Minibinder design against an archaeal bis(5'-nucleosyl)-tetraphosphatase

A tyrosine on a loop, just ahead of a helix, is the landmark of this site on an archaeal asymmetrical bis(5'-nucleosyl)-tetraphosphatase. The site also takes in a second loop and strands rich in tyrosine, lysine and arginine. All structures and changes in binding described here are computed, and none has been checked by measurement.

Target sequence, possibly one domain of the enzyme: MVDERSAGAVVFIMSSNGSGKPEYLLLHYTAGHWDFPKGNIEAGETEKEAAAREIREETGIADVEFVEGFRQIISYRYRKARRLVNKEVVLFLARTKTRDVTISHEHIGFAWKDYDEAMKQLTYKNAKSLLEAAAQFMMKKEKQQAA

Starting 72-residue minibinder: QLTEEEEDEADNFEEAFLEAAEESPDDIEVEFKGRWYSPREVYENYSEEEIRRDFPGVDAEYMMEMLRRVVQ

Structure prediction before any mutation:
């Protein structure tokens, strides 16, 4: 039923200033839009293996730690060569301690932005909704751990 | 005025359509309201006002700008 699958993540780093607020990694794609790192799942990979590989390939970041329990799916339907294709993109939430980014040739830039600035910069509603879900998830998890 | 379902449909179409334009503007079609569109067909045959009319809920100016960048 699902014909094509991709994986990626909302990548965040905690502020070094001790404010405790996350900053999110946004990539500026050559097509002009801003989005999170993602790419096709290769044969034999788990979803998280693909997400980690794509993050490393696109940004150089190799130390991601996935936040347990966060997994979101965005679905598309399109037609290619008159065949209907169902595509699924699986998105995780990943922490890094690495702020240095080396973008791939698929991108023209990157930025670390706090929640409000990232919401303004992201191009698509699906990416904005994903960021909102990630932020809410982190707040809920903080509250549960503080209890 | 668009319903929440109509807004969601337009948002999903816009994202899928612009990703298709980036990957293969001539070979991929995306459905909107029962009709199938290729990025090149829209870029070459629609004005911004026609896009606003026929794709309610889509940001017509943004779509034209993105198509101009990637369909070339």
């Amino acid at each position: 039923m699902v014909d094509e699958r991709s994986a990626g993540a909302v990548v965040f780093i905690m502020s070094s200033n001790g404010s405790g607020k996350p900053e999110y990694l946004l990539l500026h794609y050559t097509a002009g839009h801003w989005d999170f790192p993602k790419g096709n799942i290769e044969a034999g990979e788990t979803e998280k293996e693909a997400a980690a590989r794509e993050i490393r390939e696109e940004t150089g970041i190799a130390d991601v730690e996935f936040v347990e329990g966060f997994r979101q799916i965005i679905s598309y339907r399109y037609r290619k060569a008159r065949r209907l294709v169902n595509k699924e993109v699986v998105l995780f939430l990943a922490r890094t301690k690495t702020r240095d980014v080396t973008i791939s040739h698929e991108h023209i830039g990157f930025a670390w932005k706090d929640y409000d600035e990232a919401m303004k910069q992201l191009t698509y509603k699906n990416a904005k909704s994903l960021l909102e879900a990630a932020a809410q998830f982190m707040m809920k998890k903080e509250k549960q751990q503080a209890a | 005025q668009l319903t929440e379902e109509e807004e969601d449909e337009a948002d999903n179409f816009e994202e899928a359509f612009l990703e298709a334009a980036e990957e293969s503007p001539d070979d991929i079609e995306v459905e909107f309201k029962g009709r199938w569109y290729s990025p090149r067909e829209v870029y070459e045959n629609y004005s911004e006002e026609e896009i606003r009319r026929d794709f309610p809920g889509v940001d017509a100016e943004y779509m034209m700008e993105m198509l101009r960048r990637v369909v070339q």

At the start, the binder's first helix lies against that tyrosine, Tyr124, and the target's Lys125, Asn126, Lys38 and Tyr76. Its two strands meet target residues 78 to 80 and Leu84, while its fourth helix reaches the target's Ala31, Gly32 and Thr123. Each step makes substitutions in the best design so far and is compared with it.

Step 1 is Glu15Gln/Glu29Trp: probably a much worse binder. Beforehand, binder Glu15 in the first helix rests on target Tyr124 and hydrogen-bonds to Asn126. Binder Glu29, in the first strand, pairs backbone to backbone with target Arg79 and forms a salt bridge with it. The variant cannot be placed reliably on the target. Tryptophan gives up that charge pairing, but the effects of the two substitutions cannot be separated here.

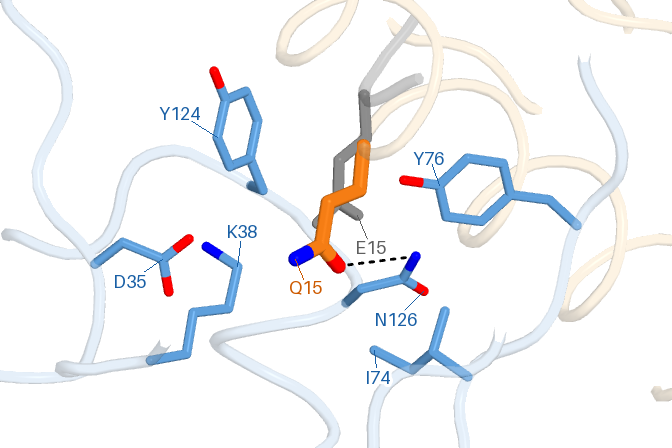
Glu15Gln near target Asp35, Tyr124 and Asn126, with the old side chain gray, the new one orange and target residues blue. Throughout, dashed lines are the polar contacts of just the one model drawn; a bond that most other predictions lack is treated as absent in the text.

Basically, Glu23Asp/Glu29Trp in step 2 pushes predicted binding far downward. Binder Glu23, in the first helix, only grazes target Lys80, and aspartate preserves its charge. Again no dependable complex emerges. Suspicion falls on Trp29, which this variant shares with the previous one.

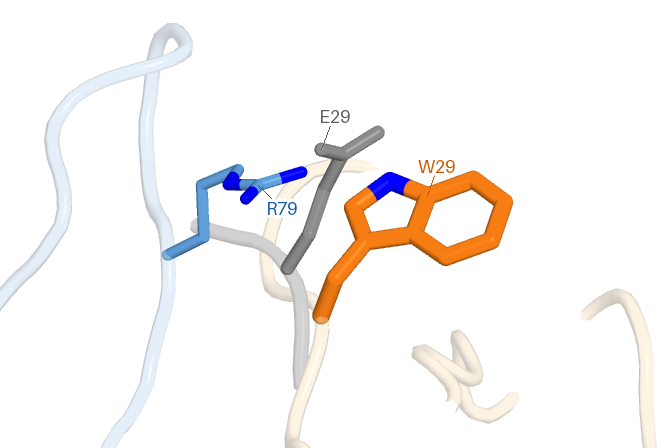
Glu29Trp beside target Arg79.

What is modeled in step 3 is Glu23Ile/Glu29Val, and it appears to impair binding severely. Both binder acids become hydrophobic, and the binder's position is left uncertain. Valine is small and normally comfortable in a strand, so tryptophan's bulk is unlikely to be the whole explanation. Neither residue can answer the charge of target Arg79.

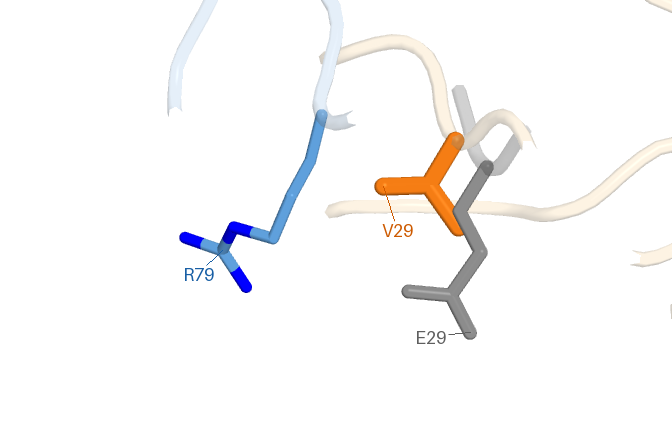
Glu29Val beside target Arg79.

Step 4, Glu29Leu/Val70Asp, is probably a far weaker binder. Leucine removes the salt bridge to target Arg79, while aspartate puts a charge in the fourth helix where Val70 makes a nonpolar contact with target Ala31. Either could be costly, and there is no trustworthy arrangement to inspect. The starting design remains the best so far.

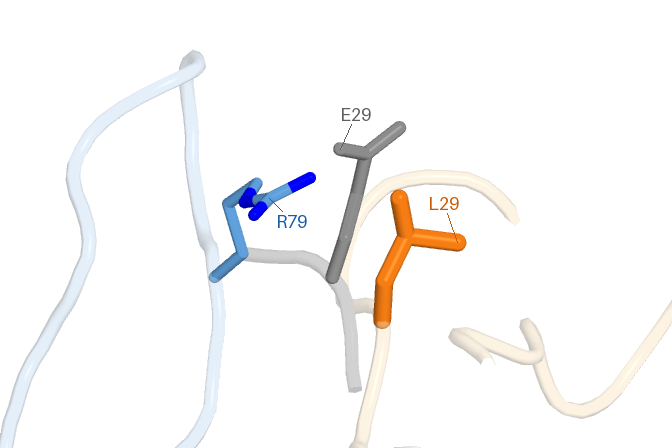
Glu29Leu beside target Arg79.

In step 5, Glu7Lys pushes predicted binding essentially nowhere. This position in the binder's first helix has no lasting contact with the target under either charge, which may explain the indifference. A hydrogen bond from binder Asn12 to target Asn126 disappears at no evident cost. The substitution is not kept.

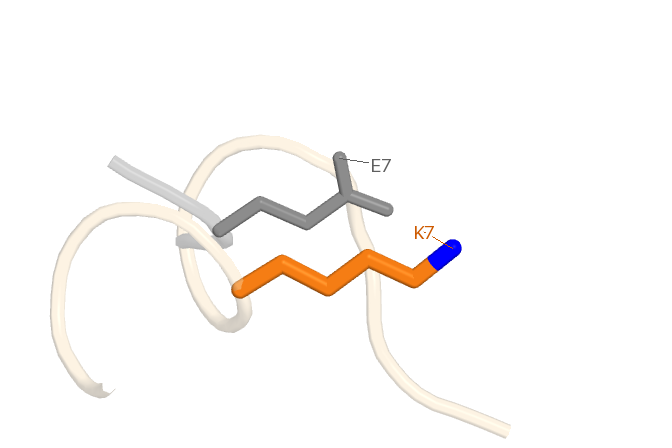
Glu7Lys, with no target residue near enough to draw.

Step 6 models Asp11Ser, which appears to leave binding unaffected. Asp11, in the binder's first helix, lies against target Lys125 and forms a salt bridge with it. Serine instead hydrogen-bonds to that lysine's backbone. One polar contact seems to stand in for the other, and Asp11 stays.

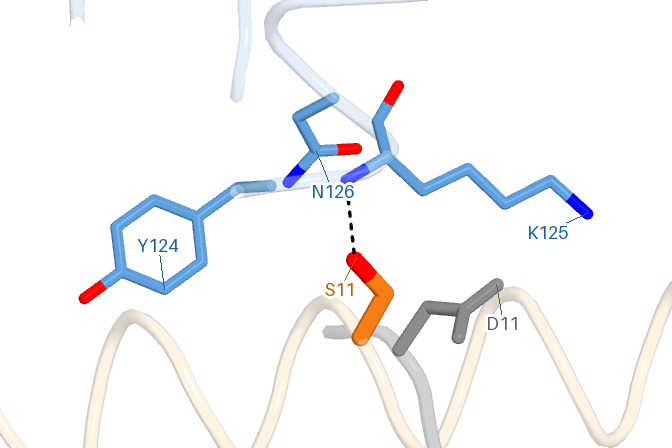
Asp11Ser near target Tyr124, Lys125 and Asn126.

Step 7 is Glu15Lys: probably a worse binder. Binder Glu15 sits near the like charge of target Asp35, so a reversal might look attractive, yet the variant finds no convincing placement. Lysine is longer, cannot accept a hydrogen bond from target Asn126, and would bring positive charge near target Lys38. Any of these might outweigh an attraction to Asp35.

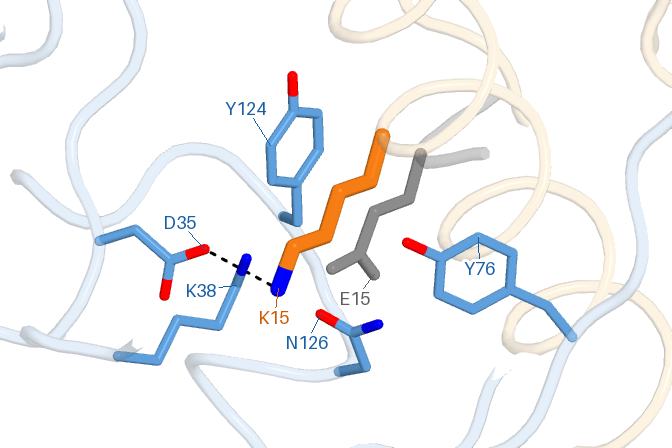
Glu15Lys among target Asp35, Lys38, Tyr124 and Asn126.

Basically, Glu15Gln/Ala16Ile in step 8 pushes predicted binding upward. Binder Gln15 retains the contacts with target Tyr124 and Asn126 without the like charge beside Asp35. Next door, Ile16 offers target Tyr76 more nonpolar surface than alanine does. Binder Asp11 gains a hydrogen bond to the backbone of target Lys125, while Leu18 eases away from target Tyr124 and Glu19 loses its bond to target Tyr76. This step cannot apportion the credit, and both substitutions carry forward.

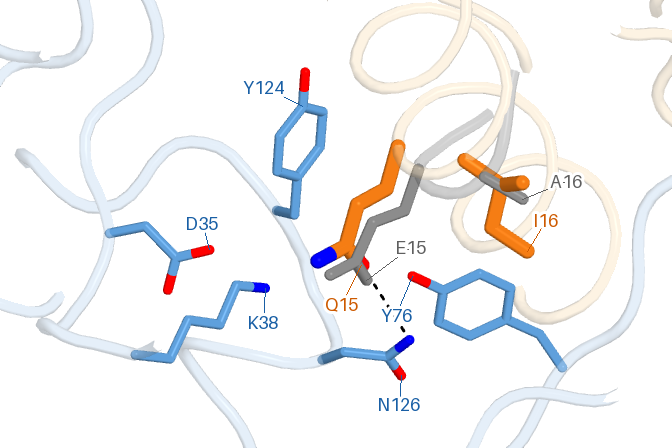
Glu15Gln/Ala16Ile near target Asp35, Tyr76, Tyr124 and Asn126.

What is modeled in step 9 is Leu18Val, and it appears to enhance binding. Leu18, in the binder's first helix, by now only brushes target Tyr124, whereas valine sits against target His33. Binder Glu19 recovers its hydrogen bond to target Tyr76, and binder Glu22 and Tyr62 both bond to the backbone of target Ala31. The shorter side chain may let the binder settle more snugly. Val18 joins the best design so far.

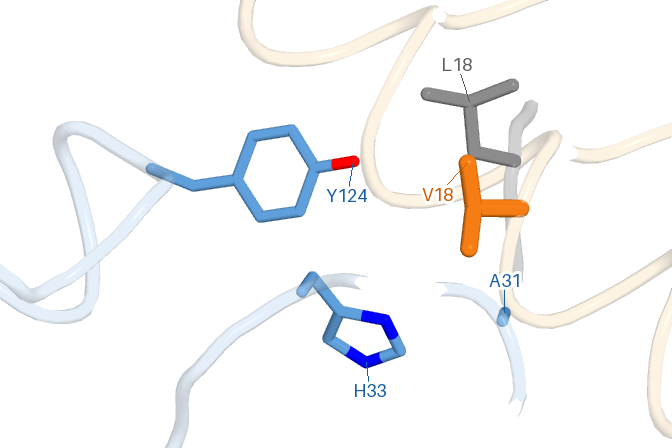
Leu18Val near target Ala31, His33 and Tyr124.

Step 10, Asp11His, is probably a worse binder. Binder Asp11 now rests on target Tyr124 and Lys125 and hydrogen-bonds to the lysine's backbone. Histidine retains only a glancing contact with Tyr124. Given the earlier tolerance of serine, the spot seems suited to a small polar group that can reach the backbone, which a ring does less readily.

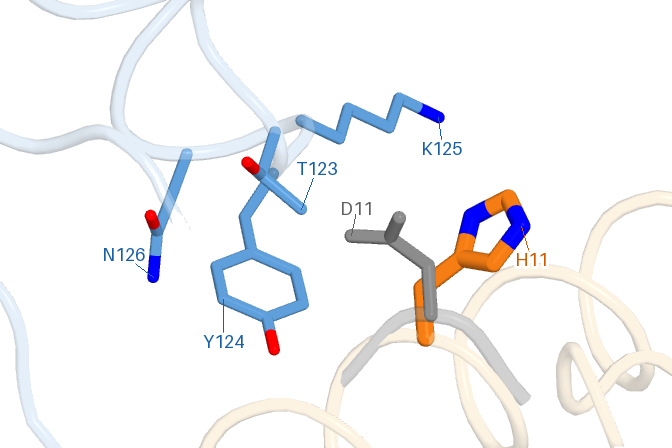
Asp11His near target Tyr124, Lys125 and Asn126.

In step 11, Glu31Tyr/Tyr62Leu pushes predicted binding downward. Glu31, in the binder's first strand, has a salt bridge to target Arg77, while tyrosine there makes no sustained contact. In the fourth helix, Leu62 gives up the contacts with target Ala31 and Gly32 and merely skims Thr123. Binder Arg69 trades its hydrogen bonds to the backbone of target Thr30 and Ala31 for simple contact with Ala31, and Val18 leaves target His33. Either substitution could be responsible, and neither is kept.

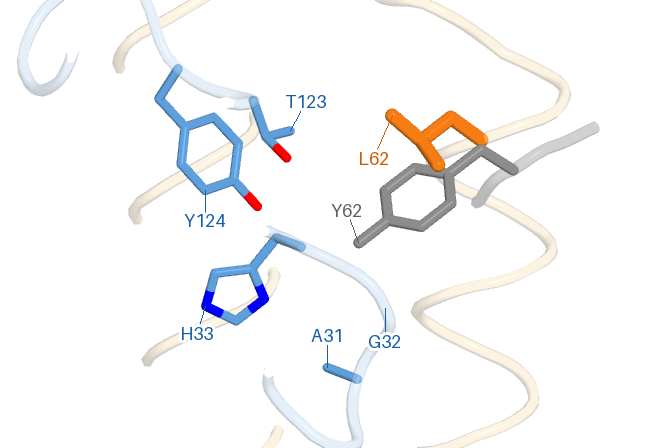
Tyr62Leu near target Ala31, Gly32 and Thr123.

Step 12 models Trp36Phe, which appears to impair binding. From the binder's second strand, Trp36 spans target Tyr78, Arg79 and Leu84. Phenylalanine still meets Arg79 and Leu84 but loses Tyr78. The larger ring system is apparently needed to cover the whole patch, so tryptophan stays.

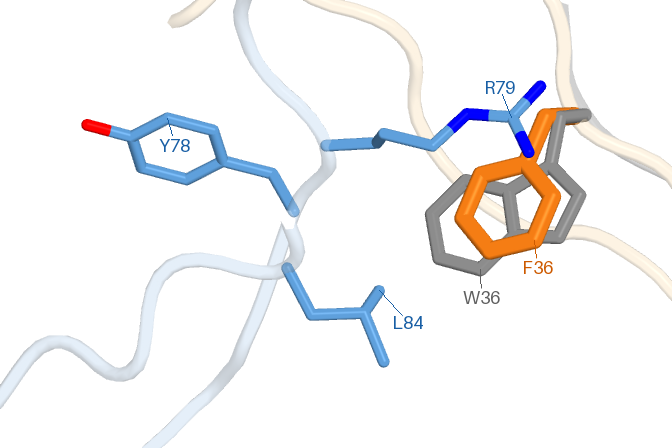
Trp36Phe against target Tyr78, Arg79 and Leu84.

Step 13 is Glu31Met: probably a worse binder. Methionine is flexible but uncharged, and the salt bridge to target Arg77 goes without replacement. Binder Tyr62 and Arg69 also lose their hydrogen bonds to the backbone of target Ala31. This isolates binder position 31 and suggests that its acid helps hold the wider interface in place.

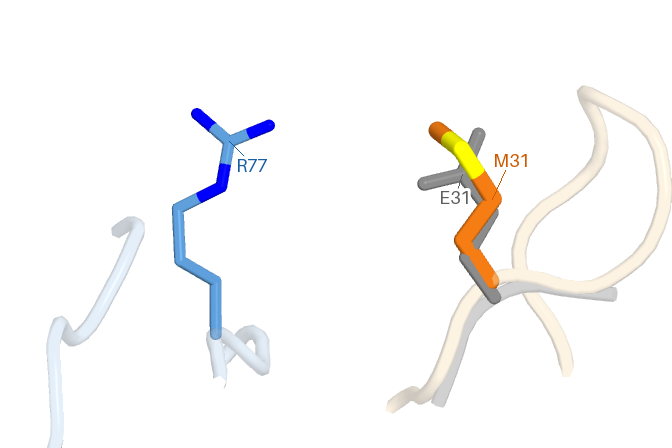
Glu31Met beside target Arg77.

Basically, Ile28Arg in step 14 pushes predicted binding upward. Ile28, in the binder's first strand, lies on target Tyr78 and Lys80. Arginine preserves that packing and adds a hydrogen bond to Tyr78 and a salt bridge to target Glu4, which seem to outweigh its closeness to the positive Lys80.

Elsewhere, binder Glu19 pairs with target Lys87 and is no longer close to Asp35, Asp27 meets target Lys80, and Arg69 meets target Thr30. Binder Val18 loses target His33, and Glu22 loses its bond to target Ala31. Arg28 is carried forward.

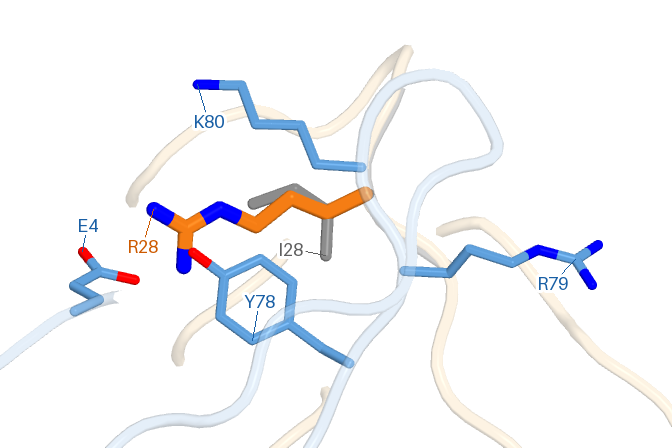
Ile28Arg among target Glu4, Tyr78, Arg79 and Lys80.

What is modeled in step 15 is Glu29Val, and it appears to impair binding severely. With no second substitution to share the blame, the binder still lacks a reliable placement. Valine could in principle keep the backbone pairing with target Arg79, so the missing side-chain salt bridge is the likelier cause. That reading also fits the tryptophan and leucine variants.

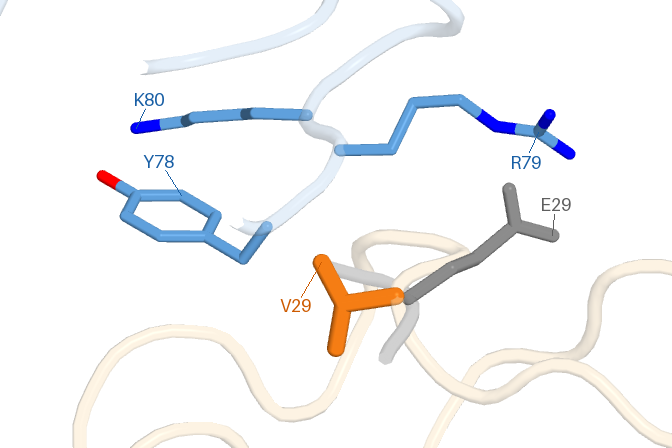
Glu29Val laid onto the earlier design's pose, near target Tyr78, Arg79 and Lys80.

Step 16, Gln15Glu, is probably a neutral change. The binder's restored glutamate keeps the contacts with target Tyr124 and Asn126, and its like charge near Asp35 seems to cost little. This hints that Ile16 supplied the gain in step 8, although the surrounding design has since changed. Gln15 stays.

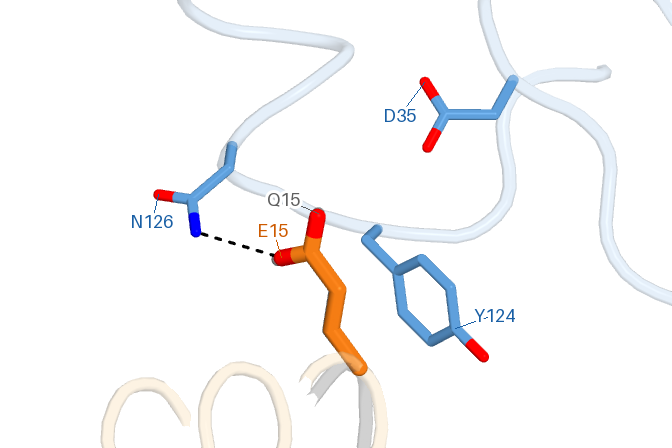
Gln15Glu near target Asp35, Tyr124 and Asn126.

In step 17, Tyr62Phe leaves predicted binding about where it is. Without the hydroxyl, this binder residue loses its hydrogen bond to the backbone of target Ala31, but the ring stays on Gly32 and reaches His33. Binder Val18 regains target His33, while Arg69 loses its packing against target Thr30. The hydroxyl looks dispensable as long as the ring remains, though the substitution is not adopted.

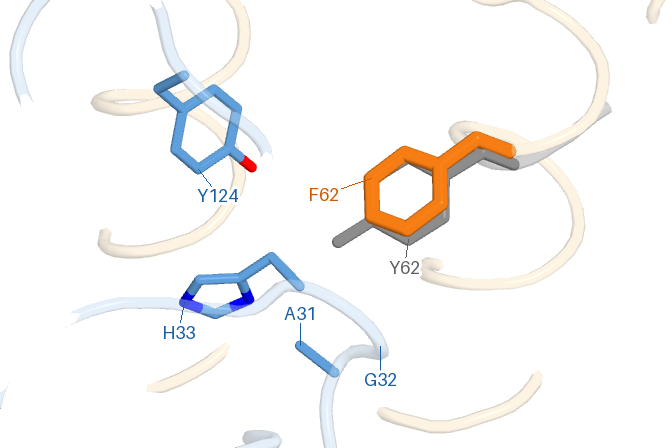
Tyr62Phe near target Ala31, Gly32 and His33.

Step 18 models Ser24Asp, which appears to leave binding unaffected. Ser24, in a binder loop, has no persistent contact, and aspartate forms a salt bridge with target Lys80. However, binder Asp27 and Arg28 both lose their packing against that lysine. The new pairing may simply displace existing contacts, and Ser24 stays.

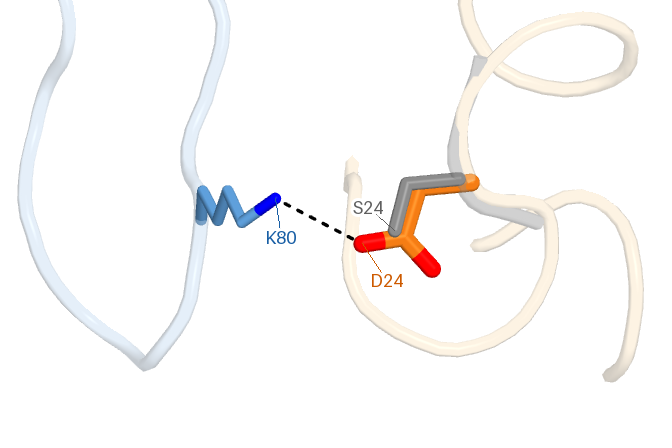
Ser24Asp beside target Lys80.

Step 19 is Ile16Leu/Arg28Ser: probably a much worse binder. Binder Leu16 still meets target Tyr76. Ser28 touches target Tyr78 but loses the hydrogen bond to it, the salt bridge to Glu4 and the contact with Lys80. Binder Asp27, Glu31 and Arg69 also lose contacts with target Lys80, Arg77 and Thr30, respectively. The pattern points toward position 28, although a cost from leucine cannot be excluded.

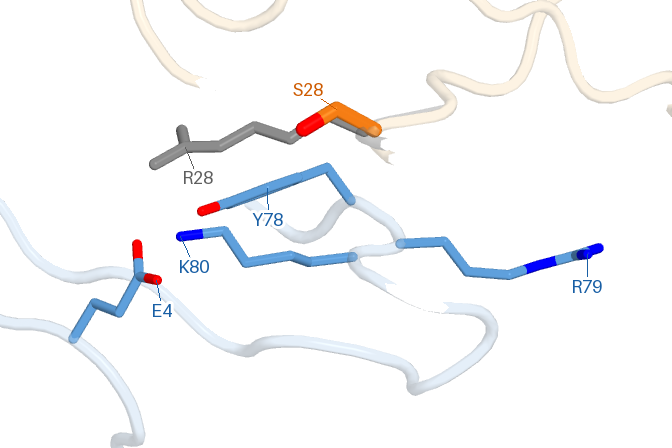
Arg28Ser among target Glu4, Tyr78, Arg79 and Lys80.

The best design overall comes from step 14 and carries Glu15Gln/Ala16Ile/Leu18Val/Ile28Arg. It is predicted to bind far better than the starting design, and its interface is modeled with confidence.

Final sequence: QLTEEEEDEADNFEQIFVEAAEESPDDREVEFKGRWYSPREVYENYSEEEIRRDFPGVDAEYMMEMLRRVVQ

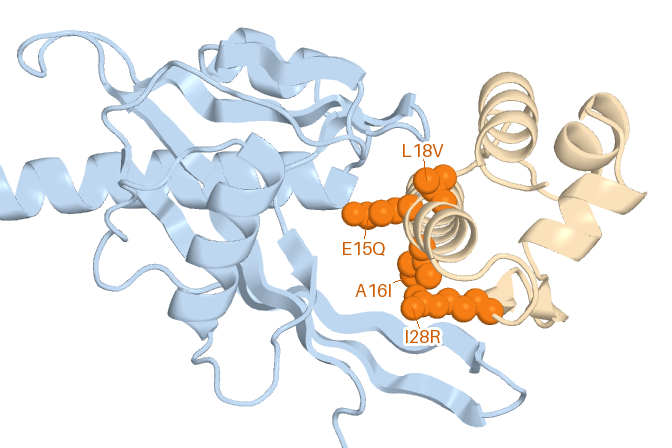
The final complex, with the target pale blue, the binder pale orange and the side chains that differ from the start as orange spheres.

Above all, the predictions favor a binder strand that pairs with the target at Arg79 and matches the neighboring charges. That means glutamate at binder position 29 for target Arg79, glutamate at 31 for Arg77, and arginine at 28 to lie along Tyr78 and reach Glu4. Tryptophan at binder position 36 covers the adjoining nonpolar patch.

In the binder's first helix, they favor a small polar residue at 11, glutamine or glutamate at 15 for target Tyr124 and Asn126, probably isoleucine at 16 against Tyr76, and valine over leucine at 18. Tyrosine and phenylalanine serve about equally at binder position 62, beside target Gly32. Binder Glu19, paired with target Lys38 and Lys87, and Arg69, bonded to the backbone of Thr30 and Ala31, also support the modeled interface but are untested by substitution.

The predictions argue against hydrophobic replacements for binder Glu29 or Glu31, histidine at 11, lysine at 15, a smaller ring at 36 and probably a short side chain at 28. A new salt bridge that displaces existing packing, as at target Lys80, brings no computed gain.